Engineer: What surface does this nanobody cover? The target is a lactose phosphotransferase system repressor from an unclassified Streptomyces.

Target sequence: MPRAQRTPGRGLPCEERRELIAGTVRTKGRVRVADLVRELGVSRMTIHRDLQHLDARGLVRRIRSGADSVDPVGPPDPVGPVDPTASTAPAA

Starting nanobody: QVQLQESGGGLVQAGGSLRLSCAASGRTSDILAMGWFRQAPGTEREFVAAIMRSSGNTYYADSVKGRFTISIDKAKNTVYLQMNSLKPEDTAVYYCAAYALFSETPLKTYWGQGTQVTVSS

Modelled complex:
């Protein structure tokens, strides 16, 4: 059995990892950073970057410790740059 | 909850071809993606190829692009790795991986036992 941990640069390619995360969020409604780190074998920083990327594309909504699903037909970006009360955890 | 069985490894001369298979059993409808990793003695395990079950999107390590092709037979829950133009540096144990999402658990990774591929010069 291979070791459960992946080393940086030898794990899943970034785009596959992101597609897998988005599919998980769509199916489960929510994912936790800790689960993704453990199962995908990458650092917390890598997962946070993935979630930031997916959030910017409207594929997930970042929350504390993970991400939630978005509505299938919701707006891809909020109009205007500003909701300062939601800047660290964008609202749906 | 998912069991993976690899087959198709063996000894082949450089320039030759092999086809690996990985059959999944158990709760296979919950598999989101399947793929292959490899590990040569004294090295870290490295990604080889993967396929997303639903979209059919495929991904390859740079070292195998153009030579290896991953495919899936969804009806048989089996992923294949066609390996052409094999080189001695492809020598490794090849492990099948599956990424599954069950309703009661978070994303879970499953591994096969590995199959040896040896490419002689």
């Amino acid at each position: 059995m291979p070791r459960a941990q992946r080393t940086p640069g030898r794990g899943l390619p970034c785009e596959e990892r992101r597609e897998l995360i988005a599919g998980t969020v769509r199916t489960k409604g929510r994912v936790r950073v800790a689960d993704l780190v453990r199962e995908l074998g990458v650092s917390r920083m890598t997962i946070h970057r993935d979630l930031q990327h997916l959030d910017a594309r409207g594929l997930v909504r970042r929350i504390r410790s993970g991400a939630d699903s978005v509505d299938p037909v919701g707006p891809p970006d909020p109009v205007g740059p500003v909701d300062p009360t939601a800047s660290t955890a964008p609202a749906a | 909850q998912v069991q993976l069985q690899e087959s198709g490894g063996g000894l082949v001369q450089a320039g030759g071809s092999l086809r690996l298979s990985c059959a999944a059993s158990g709760r296979t409808s919950d598999i989101l993606a399947m793929g292959w990793f490899r590990q040569a003695p004294g090295t870290e395990r490295e990604f080889v190829a993967a396929i997303m079950r639903s979209s059919g999107n495929t991904y390859y390590a740079d070292s195998v692009k153009g030579r290896f092709t991953i495919s899936i037979d969804k009806a048989k829950n089996t992923v294949y790795l066609q390996m052409n133009s094999l080189k001695p540096e492809d020598t490794a144990v090849y492990y099948c991986a599956a990424y599954a999402l069950f309703s009661e658990t978070p994303l879970k990774t499953y591994w096969g036992q590995g199959t040896q591929v040896t490419v002689s010069s």

Analyst: It covers a loop around target L12 and helical stretches bearing acidic E16, E19, D35 and E39, hydrophobic L20 and L40, and basic K28. The nanobody's framework meets the loop, while its CDR loops meet the helices. Numbering is sequential along each chain, with no antibody scheme. Every structure and outcome here is computed, not measured.

Engineer: Do Y59→R and L107→V in the nanobody improve binding?

Analyst: No, the prediction is a regression. Y59 in CDR2 lies against target E15 and E16 and hydrogen-bonds to E19, while L107 in CDR3 touches target L20 and L40. Arginine might seem suited to those acids, but the variant has no reliable placement, so neither replacement can be singled out.

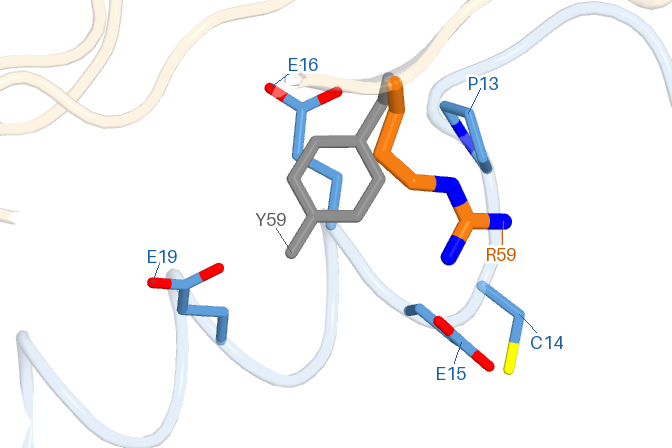
Y59→R overlaid on the earlier pose near target E15, E16 and E19, with the old side chain gray, the new one orange and target residues blue. Dashes in these pictures mark polar contacts in a single prediction; some don't hold up in repeat predictions, and the text doesn't count them.

Engineer: Does the nanobody gain or lose affinity with L32→I and P106→I?

Analyst: It is predicted to lose affinity. L32 in CDR1 rests on target L20, and P106 in CDR3 on target D35. Both isoleucines branch close to the backbone, which may alter the loops, but the new pose is too uncertain to say.

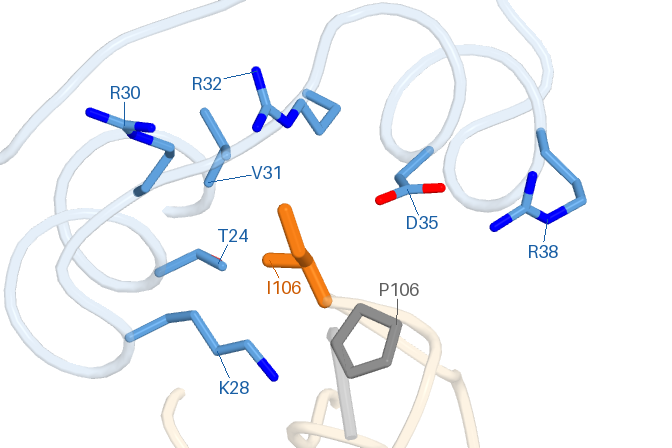
P106→I near target K28, V31 and D35.

Engineer: Can I order L32→I with L107→I without losing binding?

Analyst: Yes, predicted binding holds about steady. Both isoleucines still reach target L20, though residue 107 trades target L40 for E39. Similar hydrophobic bulk may suffice here. The starting design remains the running best.

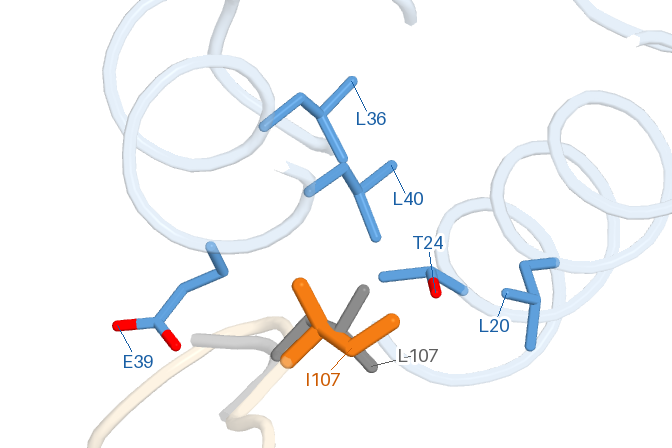
L107→I near target L20, E39 and L40.

Engineer: Are M52→H and Y99→H likely to reinforce the interaction?

Analyst: Yes, the prediction has it reinforced, and this becomes the running best. In CDR2, H52 keeps methionine's contacts with target E19 and L20 and adds a hydrogen bond to E16. In CDR3, the smaller H99 keeps target L20 but gives up L12 and L40. The new bond could help, but this trial cannot divide the credit.

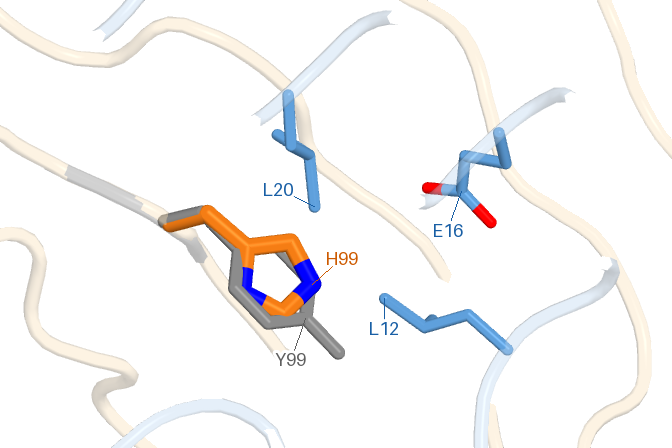
Y99→H near target L12, E16 and L20, with the old binder overlaid on the new pose.

Engineer: Do H52→L, H99→Y and P106→G make an improvement?

Analyst: No, a modelled regression. L52 loses the hydrogen bond to target E16 and the contact with L20, Y99 regains target L12 and L40, and G106 leaves target D35. The pose shifts, and nanobody S55 loses its bond to target E19. A weaker CDR2 hold may contribute.

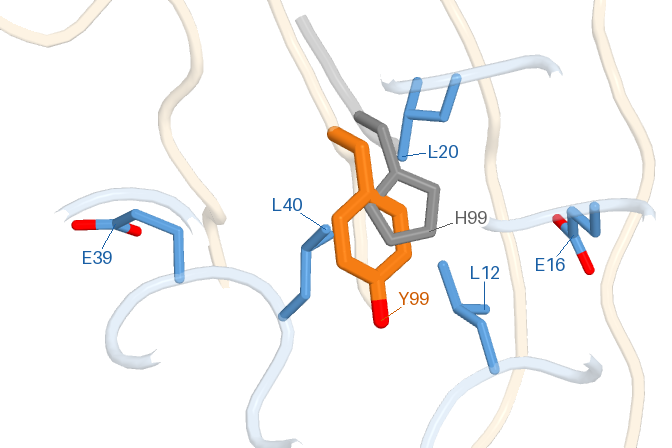
H99→Y near target L12, L20 and L40.

Engineer: Is affinity gained or lost with H52→M, P106→G and K108→R?

Analyst: Predicted affinity rises, and all three carry forward. M52 sits on target E19 and L20 again, without the bond to E16, so that bond appears dispensable. G106 only grazes the target, while R108 in CDR3 settles against target E39, which lysine hardly reached. Nanobody H99 also picks up target L12, and nanobody T109 gains backbone hydrogen bonds with target E39. Arginine suits an acidic neighbor, but its share is unknown.

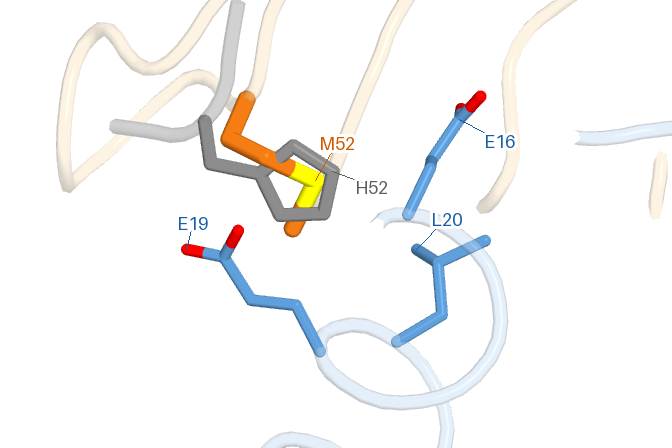
H52→M near target E16, E19 and L20.

Engineer: Can I order F102→N without risking binding?

Analyst: Yes, binding is expected to improve, making this the running best. Either side chain at this CDR3 position just brushes target K28, so contacts don't explain the gain. A polar residue may suit an exposed spot better than an aromatic ring.

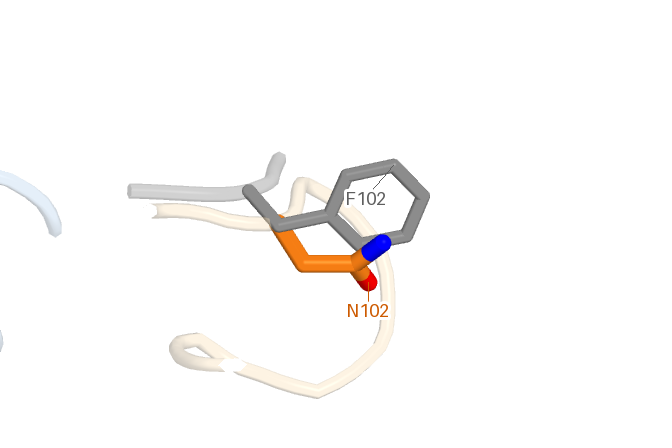
F102→N, with no target residue near enough to draw.

Engineer: Would L101→S, N102→L and E104→P strengthen the interaction?

Analyst: No, it is predicted to be badly undermined. L101 in CDR3 spans target T24, T27 and K28. Serine loses T24, despite adding a backbone hydrogen bond to K28. L102 stays peripheral, and P104 loses glutamate's faint touch on target D35. Lost hydrophobic cover and a stiffer loop are both plausible causes.

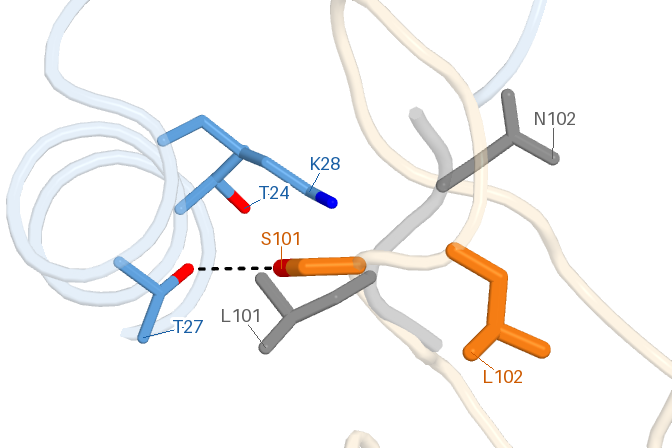
L101→S and N102→L near target T24, T27 and K28.

Engineer: Are L32→T, A50→P and G106→P an improvement?

Analyst: No, the computed regression is large, and no dependable pose emerges. L32 loses hydrophobic bulk beside target L20, and prolines replace two residues that scarcely meet the target. Proline could distort the backbone at CDR2 position 50, but that is conjecture.

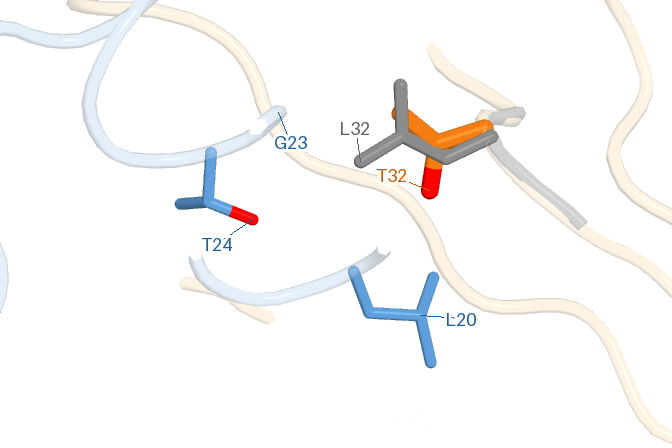
L32→T overlaid on the earlier pose near target L20, G23 and T24.

Engineer: Which way does affinity move with N102→L and E104→Y?

Analyst: Predicted affinity falls sharply. L102 makes no lasting contact, and Y104 skims target K28 where glutamate skimmed D35. So little changes that contacts don't account for it. The loop's edge may favor small polar or charged residues over bulky ones left unburied.

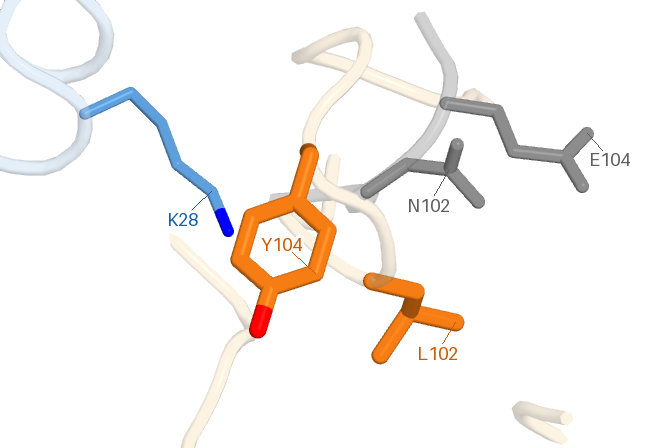
E104→Y and N102→L near target K28, with the old binder overlaid on the new pose.

Engineer: Can I safely order L32→I alone?

Analyst: No, expected binding drops steeply. I32 still meets target L20, but nanobody H99, L101 and T105 lose target L12, K28 and D35, respectively. Leucine's shape may help seat CDR3. The same replacement was tolerated alongside L107→I in the starting design, so context seems to matter.

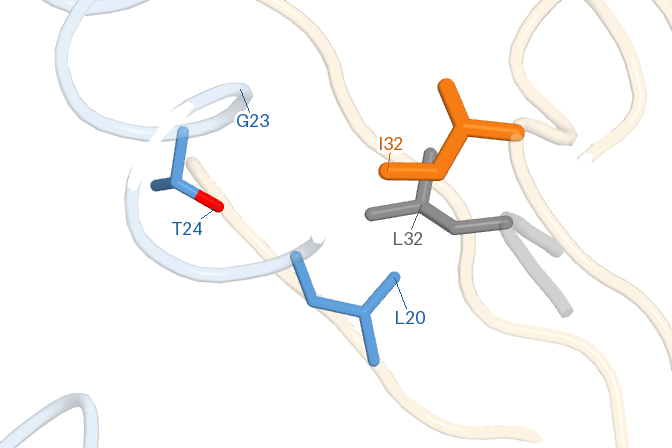
L32→I near target L20, G23 and T24.

Engineer: Might Y59→D, L101→G and L107→K reinforce the interaction?

Analyst: No, the prediction is far weaker, with no trustworthy pose. Aspartate brings negative charge toward target E15, E16 and E19. Glycine removes the side chain covering target T24 and T27, and lysine puts charge where leucine met target L40. Any of these could hurt.

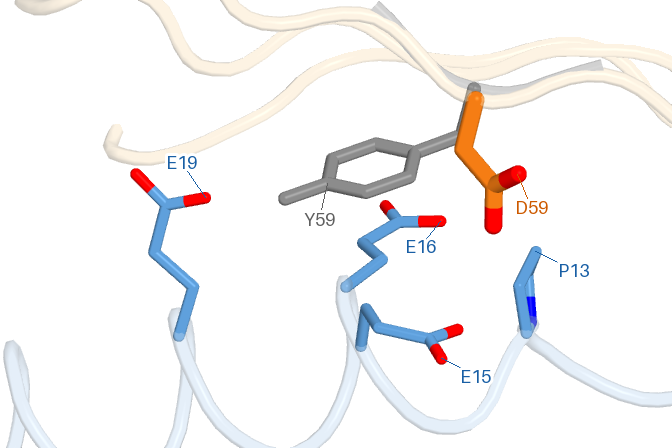
Y59→D overlaid on the earlier pose near target E15, E16 and E19.

Engineer: Do N57→G and L101→G improve on the running best?

Analyst: No, they bring a large predicted regression. In CDR2, G57 cannot make asparagine's hydrogen bond to target E19. G101 abandons target T24 and T27 and retains only a trace of K28 contact. Both sites lose side chains that seem useful.

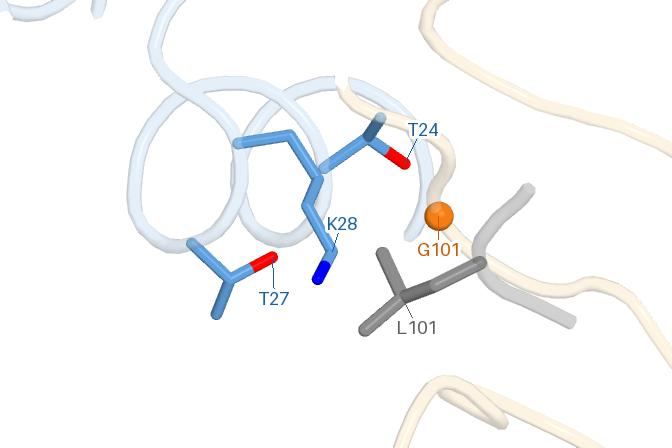
L101→G near target T24, T27 and K28.

Engineer: Do Y59→M and L101→M gain or lose affinity?

Analyst: They lose a great deal in the prediction, and the binder's placement is uncertain. Methionine lacks tyrosine's ring and hydroxyl for bonding to target E19, and is floppier than leucine against target T24 and T27. Hydrophobic bulk alone seems insufficient at one site or both.

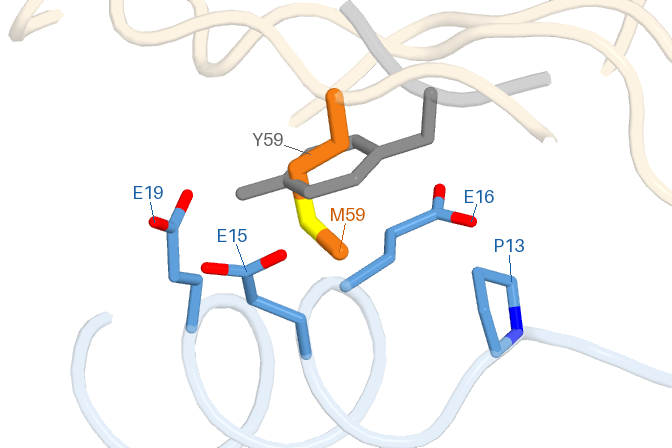
Y59→M near target E15, E16 and E19.

Engineer: Can I order L101→G, G106→S and T109→L and keep binding?

Analyst: No, modelled binding drops heavily. G101 lets go of the target, and L109 in CDR3 loses threonine's hydrogen bonds with target E39. S106 gains contact with target K28 and V31, which apparently cannot compensate.

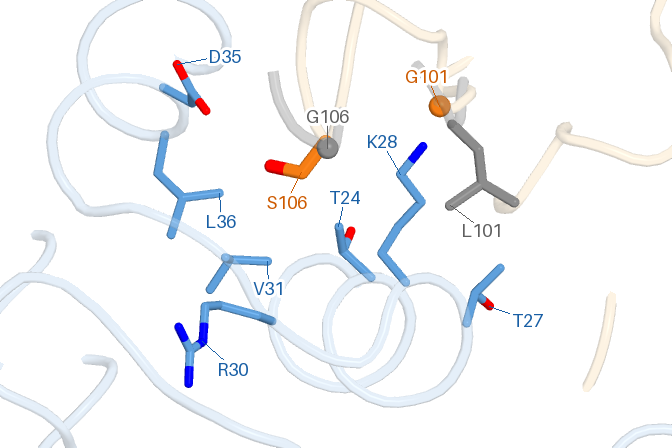
G106→S and L101→G near target T24, T27, K28 and V31.

Engineer: Is the interaction likely to be reinforced by L32→R and S55→Q?

Analyst: No, it is expected to weaken greatly. R32 hardly reaches target L20, a poor partner for a charged group. Q55 loses serine's hydrogen bond to target E19, and nanobody N57 loses its own. Nanobody R108 also ends up near target R38, where like charges may repel.

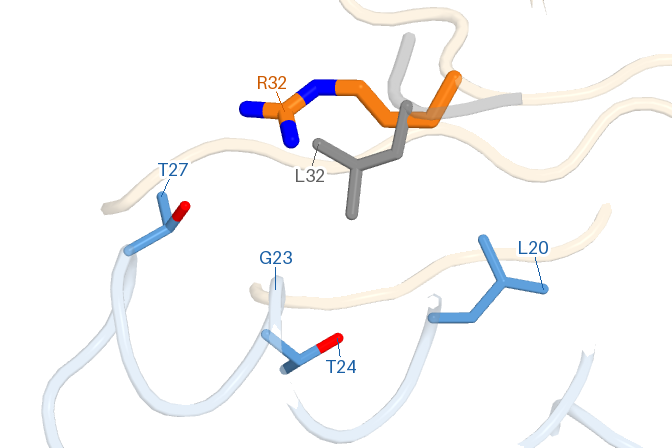
L32→R near target L20, G23 and T24.

Engineer: Do H99→Y and E104→V represent an improvement?

Analyst: No, a predicted regression. Y99 adds target L40 to histidine's L12 and L20, while V104, like glutamate, only grazes target D35. An extra contact is no guarantee. Both trials restoring tyrosine fare worse, which hints that histidine fits better, though neither isolates it.

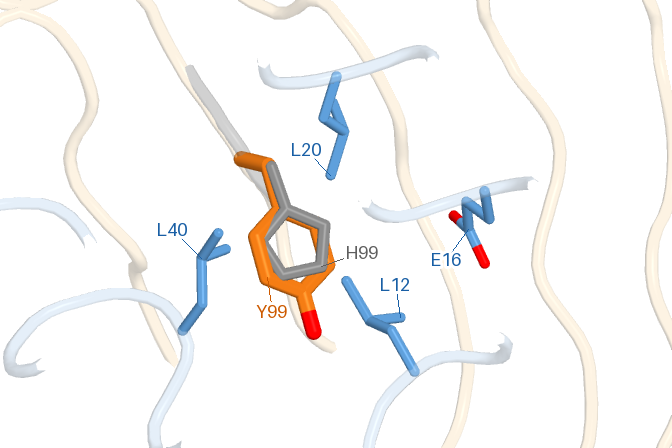
H99→Y near target L12, L20 and L40.

Engineer: Do S103→D and T105→I raise or lower affinity?

Analyst: They raise predicted affinity and join the running best. In CDR3, D103 forms a salt bridge with target K28, which serine scarcely reached. I105 keeps threonine's contact with target D35 and extends to E39, while nanobody L107 gains target T24. Charge pairing and wider contact may both contribute.

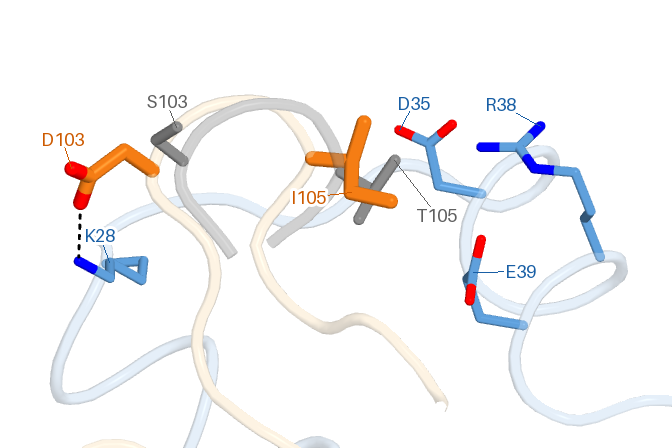
S103→D and T105→I near target K28, D35 and E39.

Engineer: Can I order L107→F without worrying about binding?

Analyst: No, predicted binding falls a long way. Phenylalanine keeps leucine's contacts with target T24 and L40 and adds E39, so lost contacts are not the explanation. The larger, rigid ring may fit this space poorly.

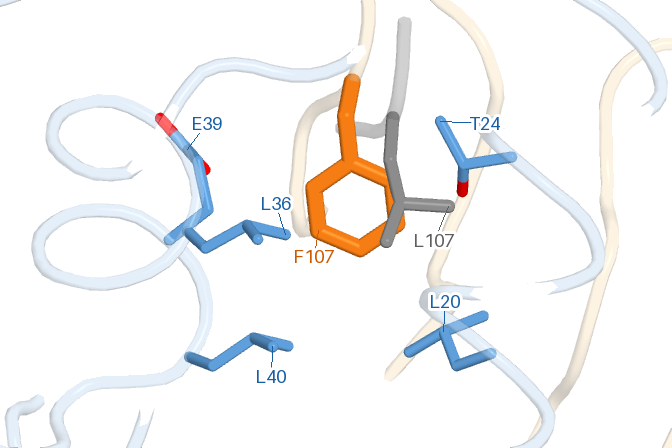
L107→F near target T24, E39 and L40.

Engineer: Which design comes out best overall?

Analyst: The one carrying Y99→H, F102→N, S103→D, T105→I, P106→G and K108→R, all in CDR3. It is predicted to bind far better than the start, with a confidently modelled interface.

Final nanobody: QVQLQESGGGLVQAGGSLRLSCAASGRTSDILAMGWFRQAPGTEREFVAAIMRSSGNTYYADSVKGRFTISIDKAKNTVYLQMNSLKPEDTAVYYCAAHALNDEIGLRTYWGQGTQVTVSS

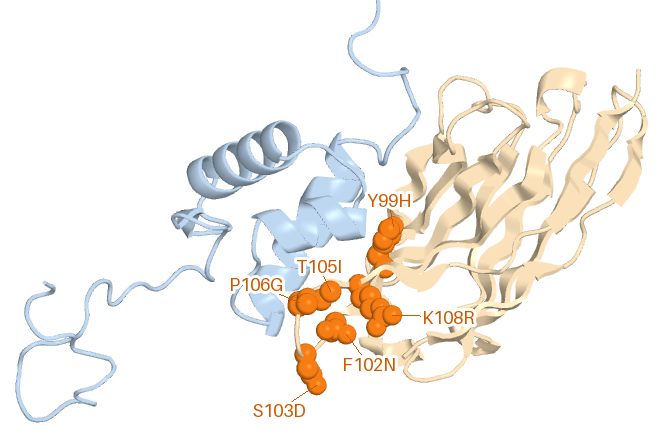
The final complex, with the target pale blue, the binder pale orange and side chains that differ from the start as orange spheres.

Engineer: What does this target want from a binder?

Analyst: The predictions favor hydrogen-bonding side chains around target E19, supplied by nanobody S55, N57 and Y59. They favor nanobody L32, M52 and H99 around target L20, with leucines at 101 and 107 covering target T24, T27 and L40. Nanobody framework residues F37 and F47 hold the loop at target L12.

At the charged edges, they favor nanobody D103 opposite target K28, and I105, R108 and T109 around target E39. Polar asparagine is preferred to phenylalanine at nanobody position 102.

The clearest things to avoid in the improved nanobody are isoleucine at 32 and phenylalanine at 107, each costly alone. Shrinking L101, replacing Y59, removing the bonds to target E19 or E39, and putting hydrophobic residues at 102 or 104 also accompany predicted losses, though only in combination with other replacements.